Biochemist: The target is a gamma-butyrobetaine hydroxylase-like N-terminal domain-containing protein from Ignavibacteria: MLPITIKVKEGKFLFVEWDDKTTNAIKLKNLRHFCPCASCKSDREQYSKSYIPIFNDDQVTLSDIEVIGHYAVKIIWKDGHAAGIYEFGFLKQLSDKNQK

The starting binder is a nanobody, numbered sequentially: QVQLQESGGGLVQAGGSLRVSCAASGRTSSIAVVAWFRQAPGKEREFLAAMILGRLTYYGDSVRGRFTISRDYAKNSVDLQLDGLRPEDTAVYYCAARNGLLDIDDAERYDYWGQGTQVTVSS

A model of the two together, with the target as the first chain:
């Protein structure tokens, strides 16, 4: 399952259309908050699960998204953070978190 | 460090067909998208179609159903078949390539461009 198109919509959502024609919308705040890099994981482990982070605009604005192999993307944020490797299945999980 | 070369342009009568090809050389292993754009005189570059990850296709709305993007494995090229050509399809056709996937229809996000190939459609 591979992404065909990836766009930012309403300045708030990453919209992904997959090759099976399904779509996901992921809140940019969740995409950033749940970055899977070691530093971001460590930061989350220090906080309550009910904690809602406050981000400045550059922390939740995308510069680009690069492919890693055929299984993941690296997300490059406007604030310079680019350490997260997001597997496609994880992106779908983050879309589910939007609904909660 | 990626070079793109278009070929296959020319003069054709309205209703005719052409095939344009984009060959890439250099450090191509990181290229995620190869796309075709065109630019008519006095107009901005217009997105036509993209080949994503060497196998997925995406088309601009204005050319859906008339143009077909494909990969030619023998030539190792990304081709655009132009069918049902009209005088308003007259433009320079450009191949472009990039590593990223965000907004693949936005010309400003492409890092590598060919020189272009002229397509002229006579009435």
């Amino acid at each position: 399952m591979l992404p065909i198109t990836i766009k930012v919509k309403e300045g708030k959502f990453l919209f992904v259309e997959w090759d099976d024609k399904t779509t996901n919308a992921i809140k940019l705040k969740n995409l950033r908050h749940f970055c899977p890099c070691a530093s971001c994981k460590s930061d989350r482990e220090q906080y309550s699960k009910s904690y809602i982070p406050i981000f400045n605009d550059d922390q939740v604005t995308l510069s680009d998204i690069e492919v890693i192999g055929h299984y993941a993307v690296k997300i490059i944020w406007k604030d310079g953070h680019a350490a997260g490797i997001y597997e496609f299945g994880f992106l779908k999980q983050l879309s589910d978190k939007n609904q909660k | 460090q990626v070079q793109l070369q278009e070929s296959g342009g020319g003069l054709v009568q309205a209703g005719g067909s052409l095939r344009v090809s984009c060959a890439a050389s250099g450090r191509t292993s990181s290229i995620a998208v190869v796309a075709w754009f065109r630019q008519a005189p006095g107009k901005e570059r217009e997105f036509l179609a993209a080949m994503i990850l060497g196998r997925l296709t995406y088309y601009g709305d204005s050319v859906r159903g008339r143009f077909t993007i494909s990969r030619d494995y023998a030539k190792n090229s990304v081709d655009l078949q132009l069918d049902g050509l009209r005088p308003e399809d007259t433009a320079v056709y450009y191949c472009a390539a990039r590593n990223g996937l965000l907004d693949i229809d936005d010309a400003e996000r492409y890092d590598y461009w060919g020189q272009g190939t002229q397509v002229t459609v006579s009435s």

How does it sit?

Structural biologist: The structures and binding effects are all a model's predictions, presumably reasonable but not measured. CDR2 lies against target L2, I4, T5 and D19. CDR3 makes backbone hydrogen bonds with target I6 and I65, flanked by salt bridges to target K7 and D64.

Biochemist: What do the binder replacements A32Q and G100I do?

Structural biologist: A32 in CDR1 grazes target V67, and G100 in CDR3 grazes target D64, I65 and E66. This candidate is predicted to bind far more weakly. It has no reliable placement, perhaps because one or both larger side chains fit poorly.

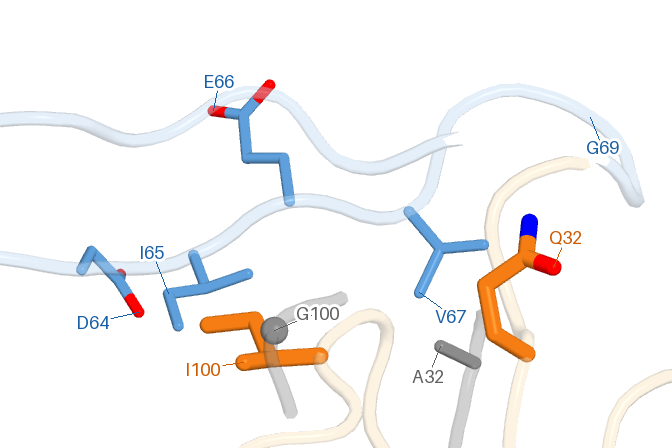
G100I and A32Q near target D64, I65, E66 and V67, with old side chains gray, new ones orange and target residues blue. The close-ups each come from a single predicted structure, whose polar contacts are dashed; only those that persist from model to model count as bonds in the text.

Biochemist: And Y58R with G100Y?

Structural biologist: Y58 in CDR2 rests on target I4 and T5, while G100 only skims the surface. The modelled interface improves, making this the baseline. Y100 covers target D64, I65, E66 and I76, R58 keeps only target T5, and binder L56 gains target I4. The ring's added packing probably helps, though neither replacement is isolated.

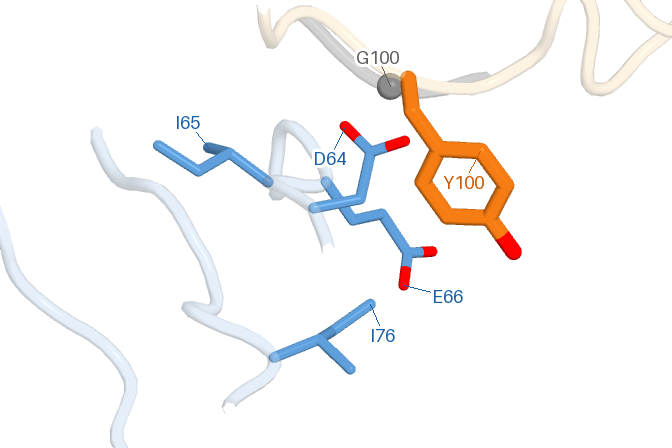
G100Y beside target D64, I65, E66 and I76.

Biochemist: What about G54E and D103N?

Structural biologist: G54 in CDR2 has no stable contact. D103 in CDR3 bonds to the backbone of target I6 and pairs with target K7. Predicted binding is much weaker. E54 finds no partner, while N103 keeps the backbone bond but loses the salt bridge, the likelier cause.

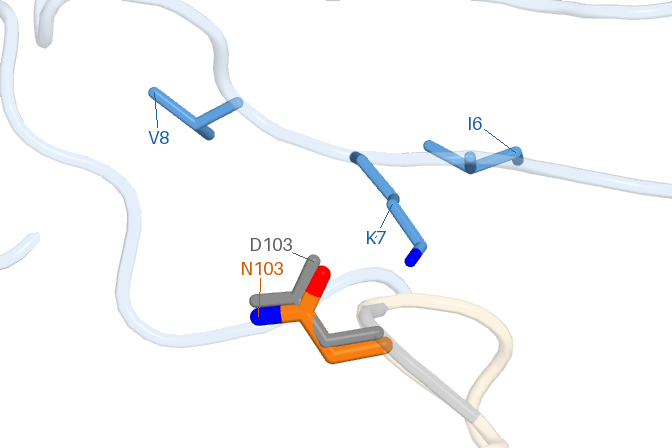
D103N beside target I6, K7 and V8.

Biochemist: And D103N alone, at that same contact with target I6 and K7?

Structural biologist: The modelled interface again deteriorates sharply. Asparagine is nearly the same size, keeps the backbone bond and still touches target K7, so the missing negative charge appears to matter.

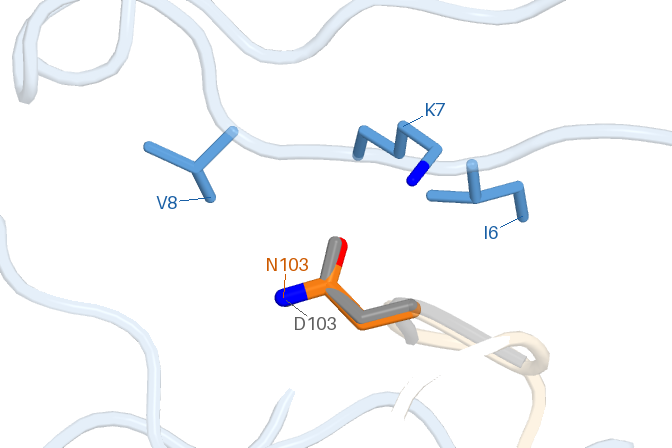
D103N alone, with target I6, K7 and V8.

Biochemist: Suppose G54E comes with I104V?

Structural biologist: G54 has no partner, and I104 in CDR3 only brushes target I4. Predicted binding is about the same, so the baseline stays. Neither new residue holds a contact, suggesting that both are peripheral.

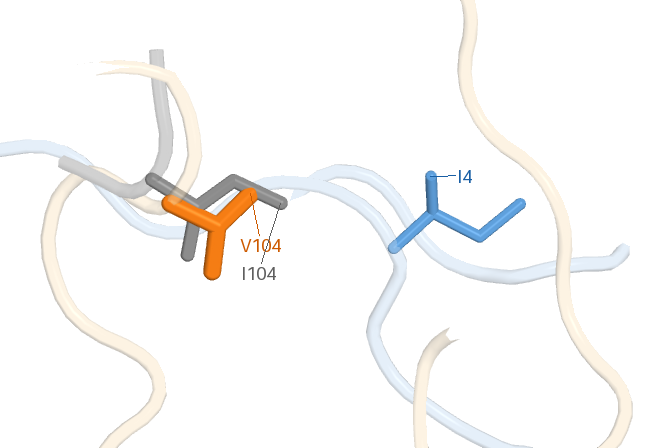
I104V near target I4.

Biochemist: What does Y100I do?

Structural biologist: It removes the ring lying across target D64, I65, E66 and I76, and is predicted to impair binding severely. No dependable pose remains. Since glycine allows a pose here, lost packing seems an incomplete explanation; isoleucine's branching next to the backbone may also fit badly.

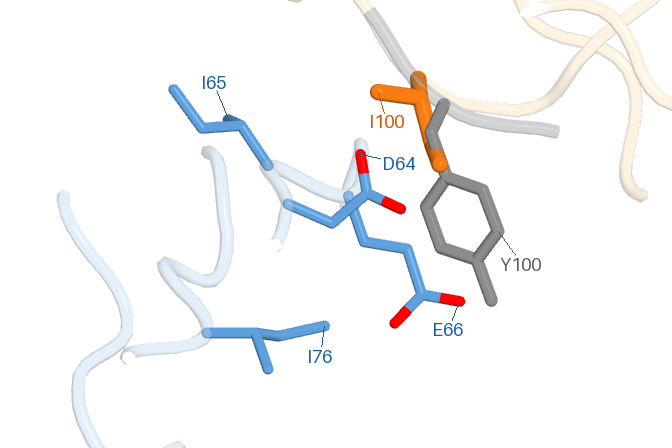
Y100I beside target D64, I65, E66 and I76.

Biochemist: And G54E by itself?

Structural biologist: The glycine has no lasting contact, and the modelled interface is essentially unchanged. Glutamate engages nothing either, and is not carried forward.

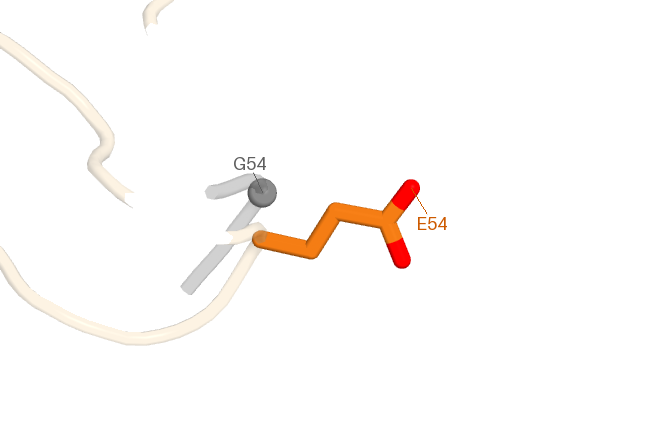
G54E, with no target residue close enough to draw.

Biochemist: How about L56R with R98L?

Structural biologist: L56 in CDR2 touches target L2, I4 and D19, and R98 in CDR3 pairs with target D64. The candidate is predicted to bind much more weakly. R56 adds a salt bridge to target D19, but both position 98 and binder L102 lose target D64. Those losses may outweigh the gain, though the replacements are not separated.

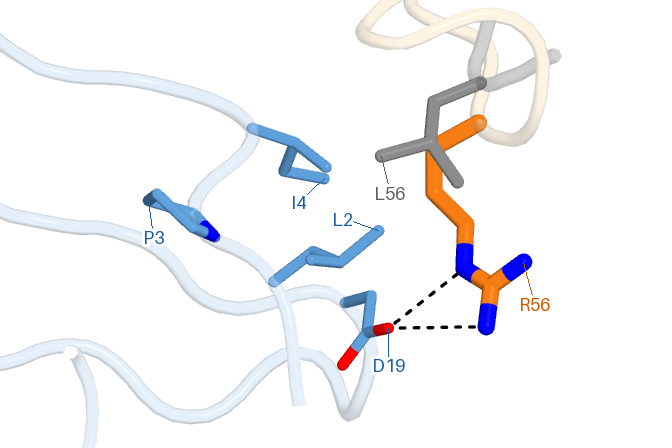
L56R among target L2, P3, I4 and D19.

Biochemist: What happens with Y100D and L102E?

Structural biologist: Y100 covers the target strand around I65, and L102 in CDR3 nestles among target I6, K7, L62 and D64. The modelled interface deteriorates badly, leaving no trustworthy pose. Acids would plausibly sacrifice hydrophobic packing and repel target D64 and E66.

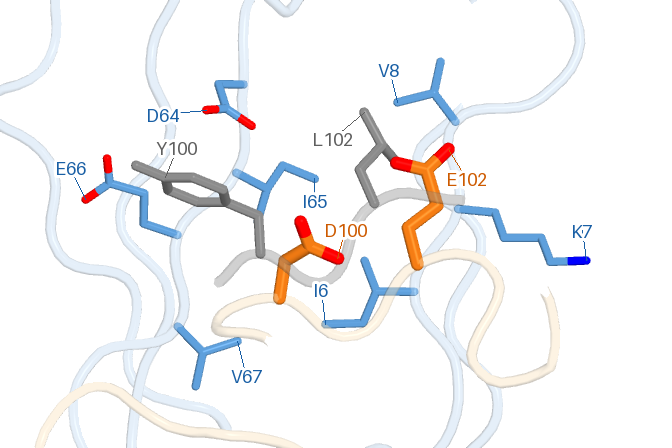
L102E and Y100D near target I6, K7, D64 and E66.

Biochemist: And R109K?

Structural biologist: R109 in CDR3 hydrogen-bonds to the backbone of target S63 and pairs with target D64. The replacement is predicted to impair binding. Lysine merely grazes target S63, so arginine's reach and forked tip probably matter beyond its charge.

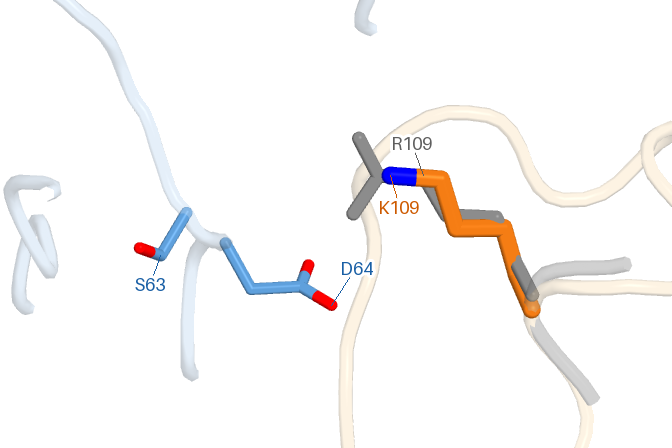
R109K beside target S63 and D64.

Biochemist: What of R58S with L102F?

Structural biologist: R58 leans on target T5, and L102 sits between the target strands bearing I6 and D64. Predicted binding weakens greatly, and the placement becomes uncertain. Phenylalanine may be too bulky there, but serine could contribute.

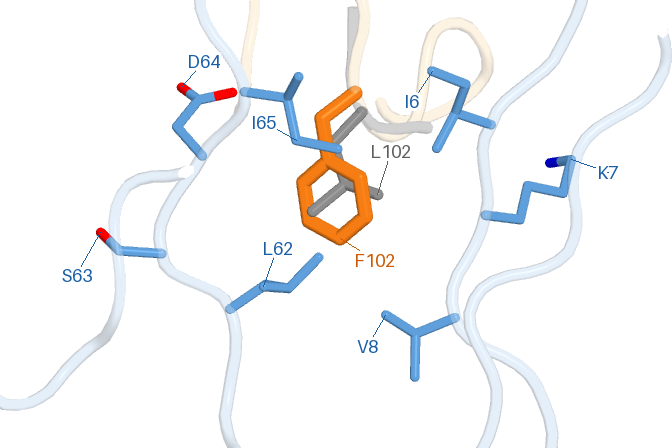
L102F among target I6, K7, L62 and D64.

Biochemist: And L53F with L101W?

Structural biologist: L53 in CDR2 touches target L2 and V67. L101 in CDR3 touches target I6 and V67 and bonds to the backbone of target I65. The modelled interface deteriorates steeply. With no convincing pose, crowding by either ring is only a guess.

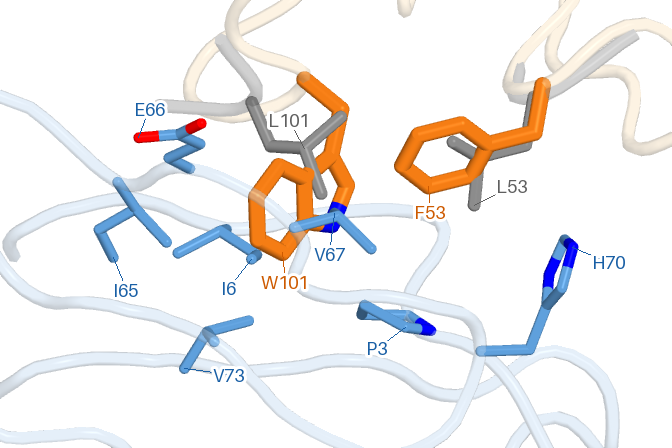
L101W and L53F laid onto the earlier pose, near target P3, I6, V67 and H70.

Biochemist: How do I52M and Y100W fare?

Structural biologist: I52 in CDR2 contacts target I4, while Y100 spans target D64 to E66 and I76. Together the replacements are predicted to impair binding greatly, and the nanobody has no clear position. Tryptophan may not fit where tyrosine does, although methionine cannot be excluded.

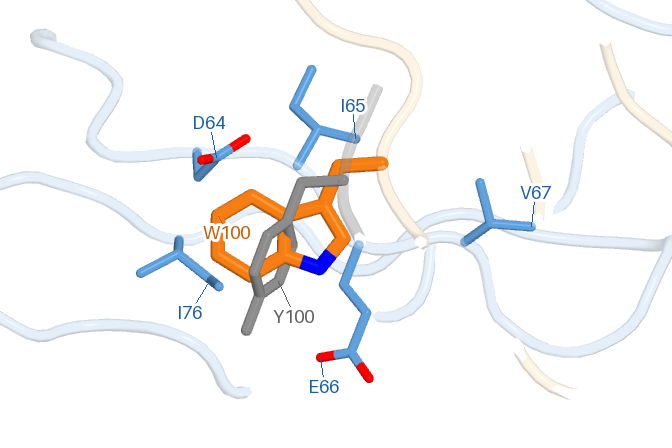
Y100W near target D64, I65, E66 and I76.

Biochemist: What about S30M?

Structural biologist: S30 in CDR1 has no regular target contact. This candidate is predicted to bind more tightly and becomes the baseline. Methionine has no partner either, but binder A32 now packs against target V67 and binder N99 bonds to that valine's backbone, while binder L102 loses a hydrogen bond to target D64. The effect seems indirect, and the contacts do not show how it arises.

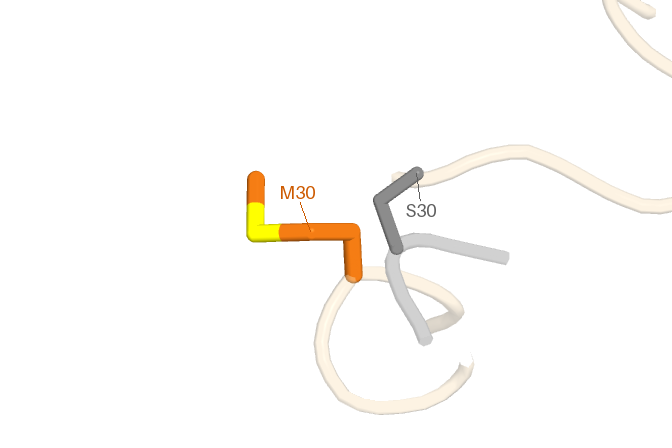
S30M, with no target residue within drawing range.

Biochemist: And D105N?

Structural biologist: D105 in CDR3 forms a salt bridge with target K7. The modelled interface deteriorates markedly. N105 holds no contact, and CDR2's packing rearranges. The target lysine apparently favors having both binder aspartates nearby.

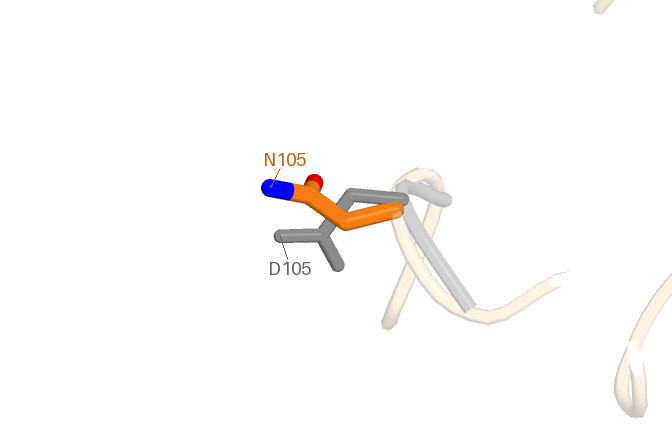
D105N, with the old binder laid onto the new pose and no target residue drawn.

Biochemist: What does L101F do?

Structural biologist: L101 lies against target I6 and V67. The candidate is predicted to bind more weakly. Phenylalanine keeps those contacts and the backbone bond, and also reaches target P3, V73 and F88. The contacts do not explain the decline, though the ring might strain the fit.

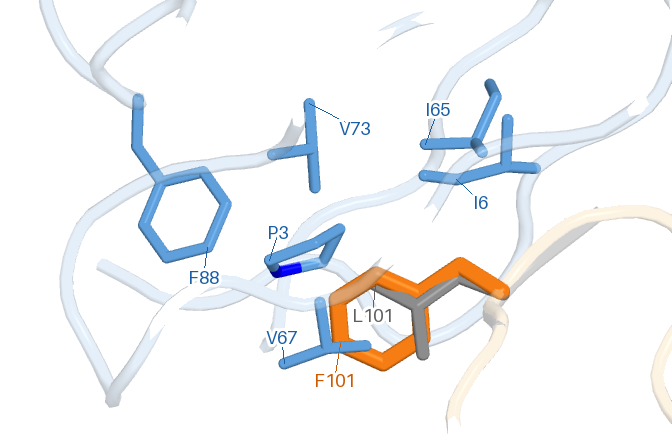
L101F among target P3, I6, V67, V73 and F88.

Biochemist: And L53N with L56F?

Structural biologist: Both leucines touch target L2, and L56 also meets target I4 and D19. Predicted binding is far weaker. F56 retains its partners, whereas N53 leaves target L2 and only brushes target P3 and V67. Lost hydrophobic packing at 53 is a plausible cause, but it is not isolated.

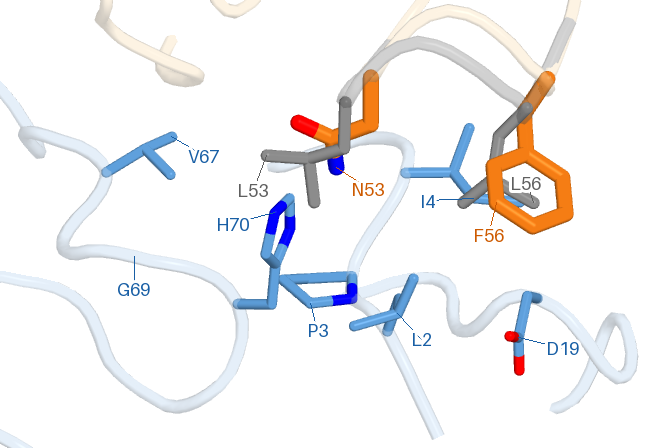
L56F and L53N near target L2, P3, I4, D19 and V67.

Biochemist: How about R58H?

Structural biologist: In this baseline, R58 sits near target K7, also positively charged. The modelled interface improves, and the replacement is kept. Histidine packs against target T5, although binder I52 loses target I4. A shorter, mostly neutral side chain probably eases the repulsion.

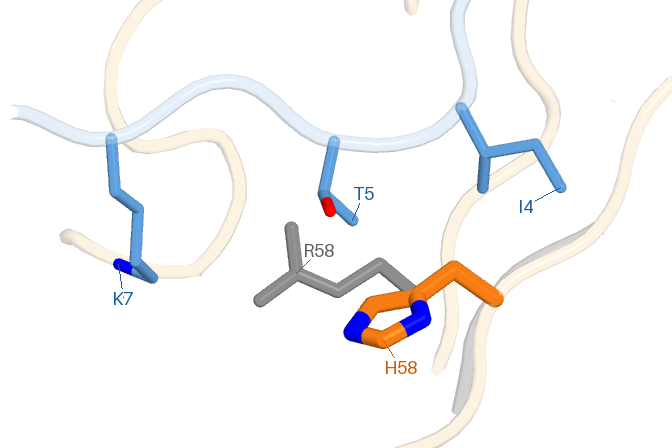
R58H beside target I4, T5 and K7.

Biochemist: And D103S?

Structural biologist: D103 still holds target K7 and the backbone of target I6. The replacement is predicted to impair binding severely. Serine keeps neither contact, the pose shifts, and binder L53 and L56 leave target L2. As with asparagine, losing the charge seems costly.

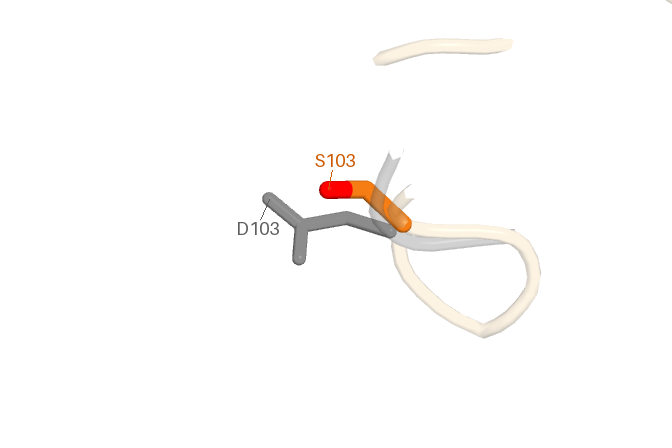
D103S, with the old binder laid onto the new pose and no target residue drawn.

Biochemist: Which design is best overall?

Structural biologist: The one carrying S30M, Y58H and G100Y relative to the start: QVQLQESGGGLVQAGGSLRVSCAASGRTSMIAVVAWFRQAPGKEREFLAAMILGRLTHYGDSVRGRFTISRDYAKNSVDLQLDGLRPEDTAVYYCAARNYLLDIDDAERYDYWGQGTQVTVSS

It is predicted to bind far more tightly than the starting design, with a confidently modelled interface.

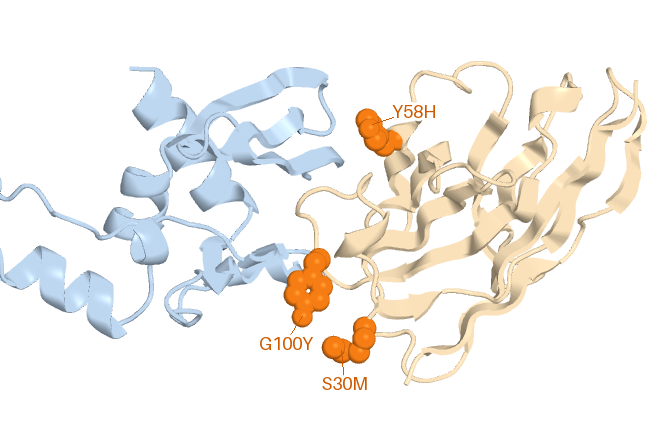
The final complex, with the target pale blue, the binder pale orange and side chains that differ from the start as orange spheres.

Biochemist: So what does this target want from a binder?

Structural biologist: The predictions favor a CDR3 that bonds backbone to backbone with target I6, I65 and V67, with tyrosine at 100 and leucines at 101 and 102 providing the packing. Around these, they favor aspartates at 103 and 105 for target K7, and arginines at 98 and 109 for target D64. In CDR2, they favor leucines at 53 and 56 against target L2, and histidine over arginine at 58. Methionine at 30 appears to help indirectly.

They disfavor neutralizing either aspartate, isoleucine at 100, a bulky ring at 101 and lysine at 109. The preferences at binder positions 53, 56, 98 and 102 are less certain, because those change only in paired replacements.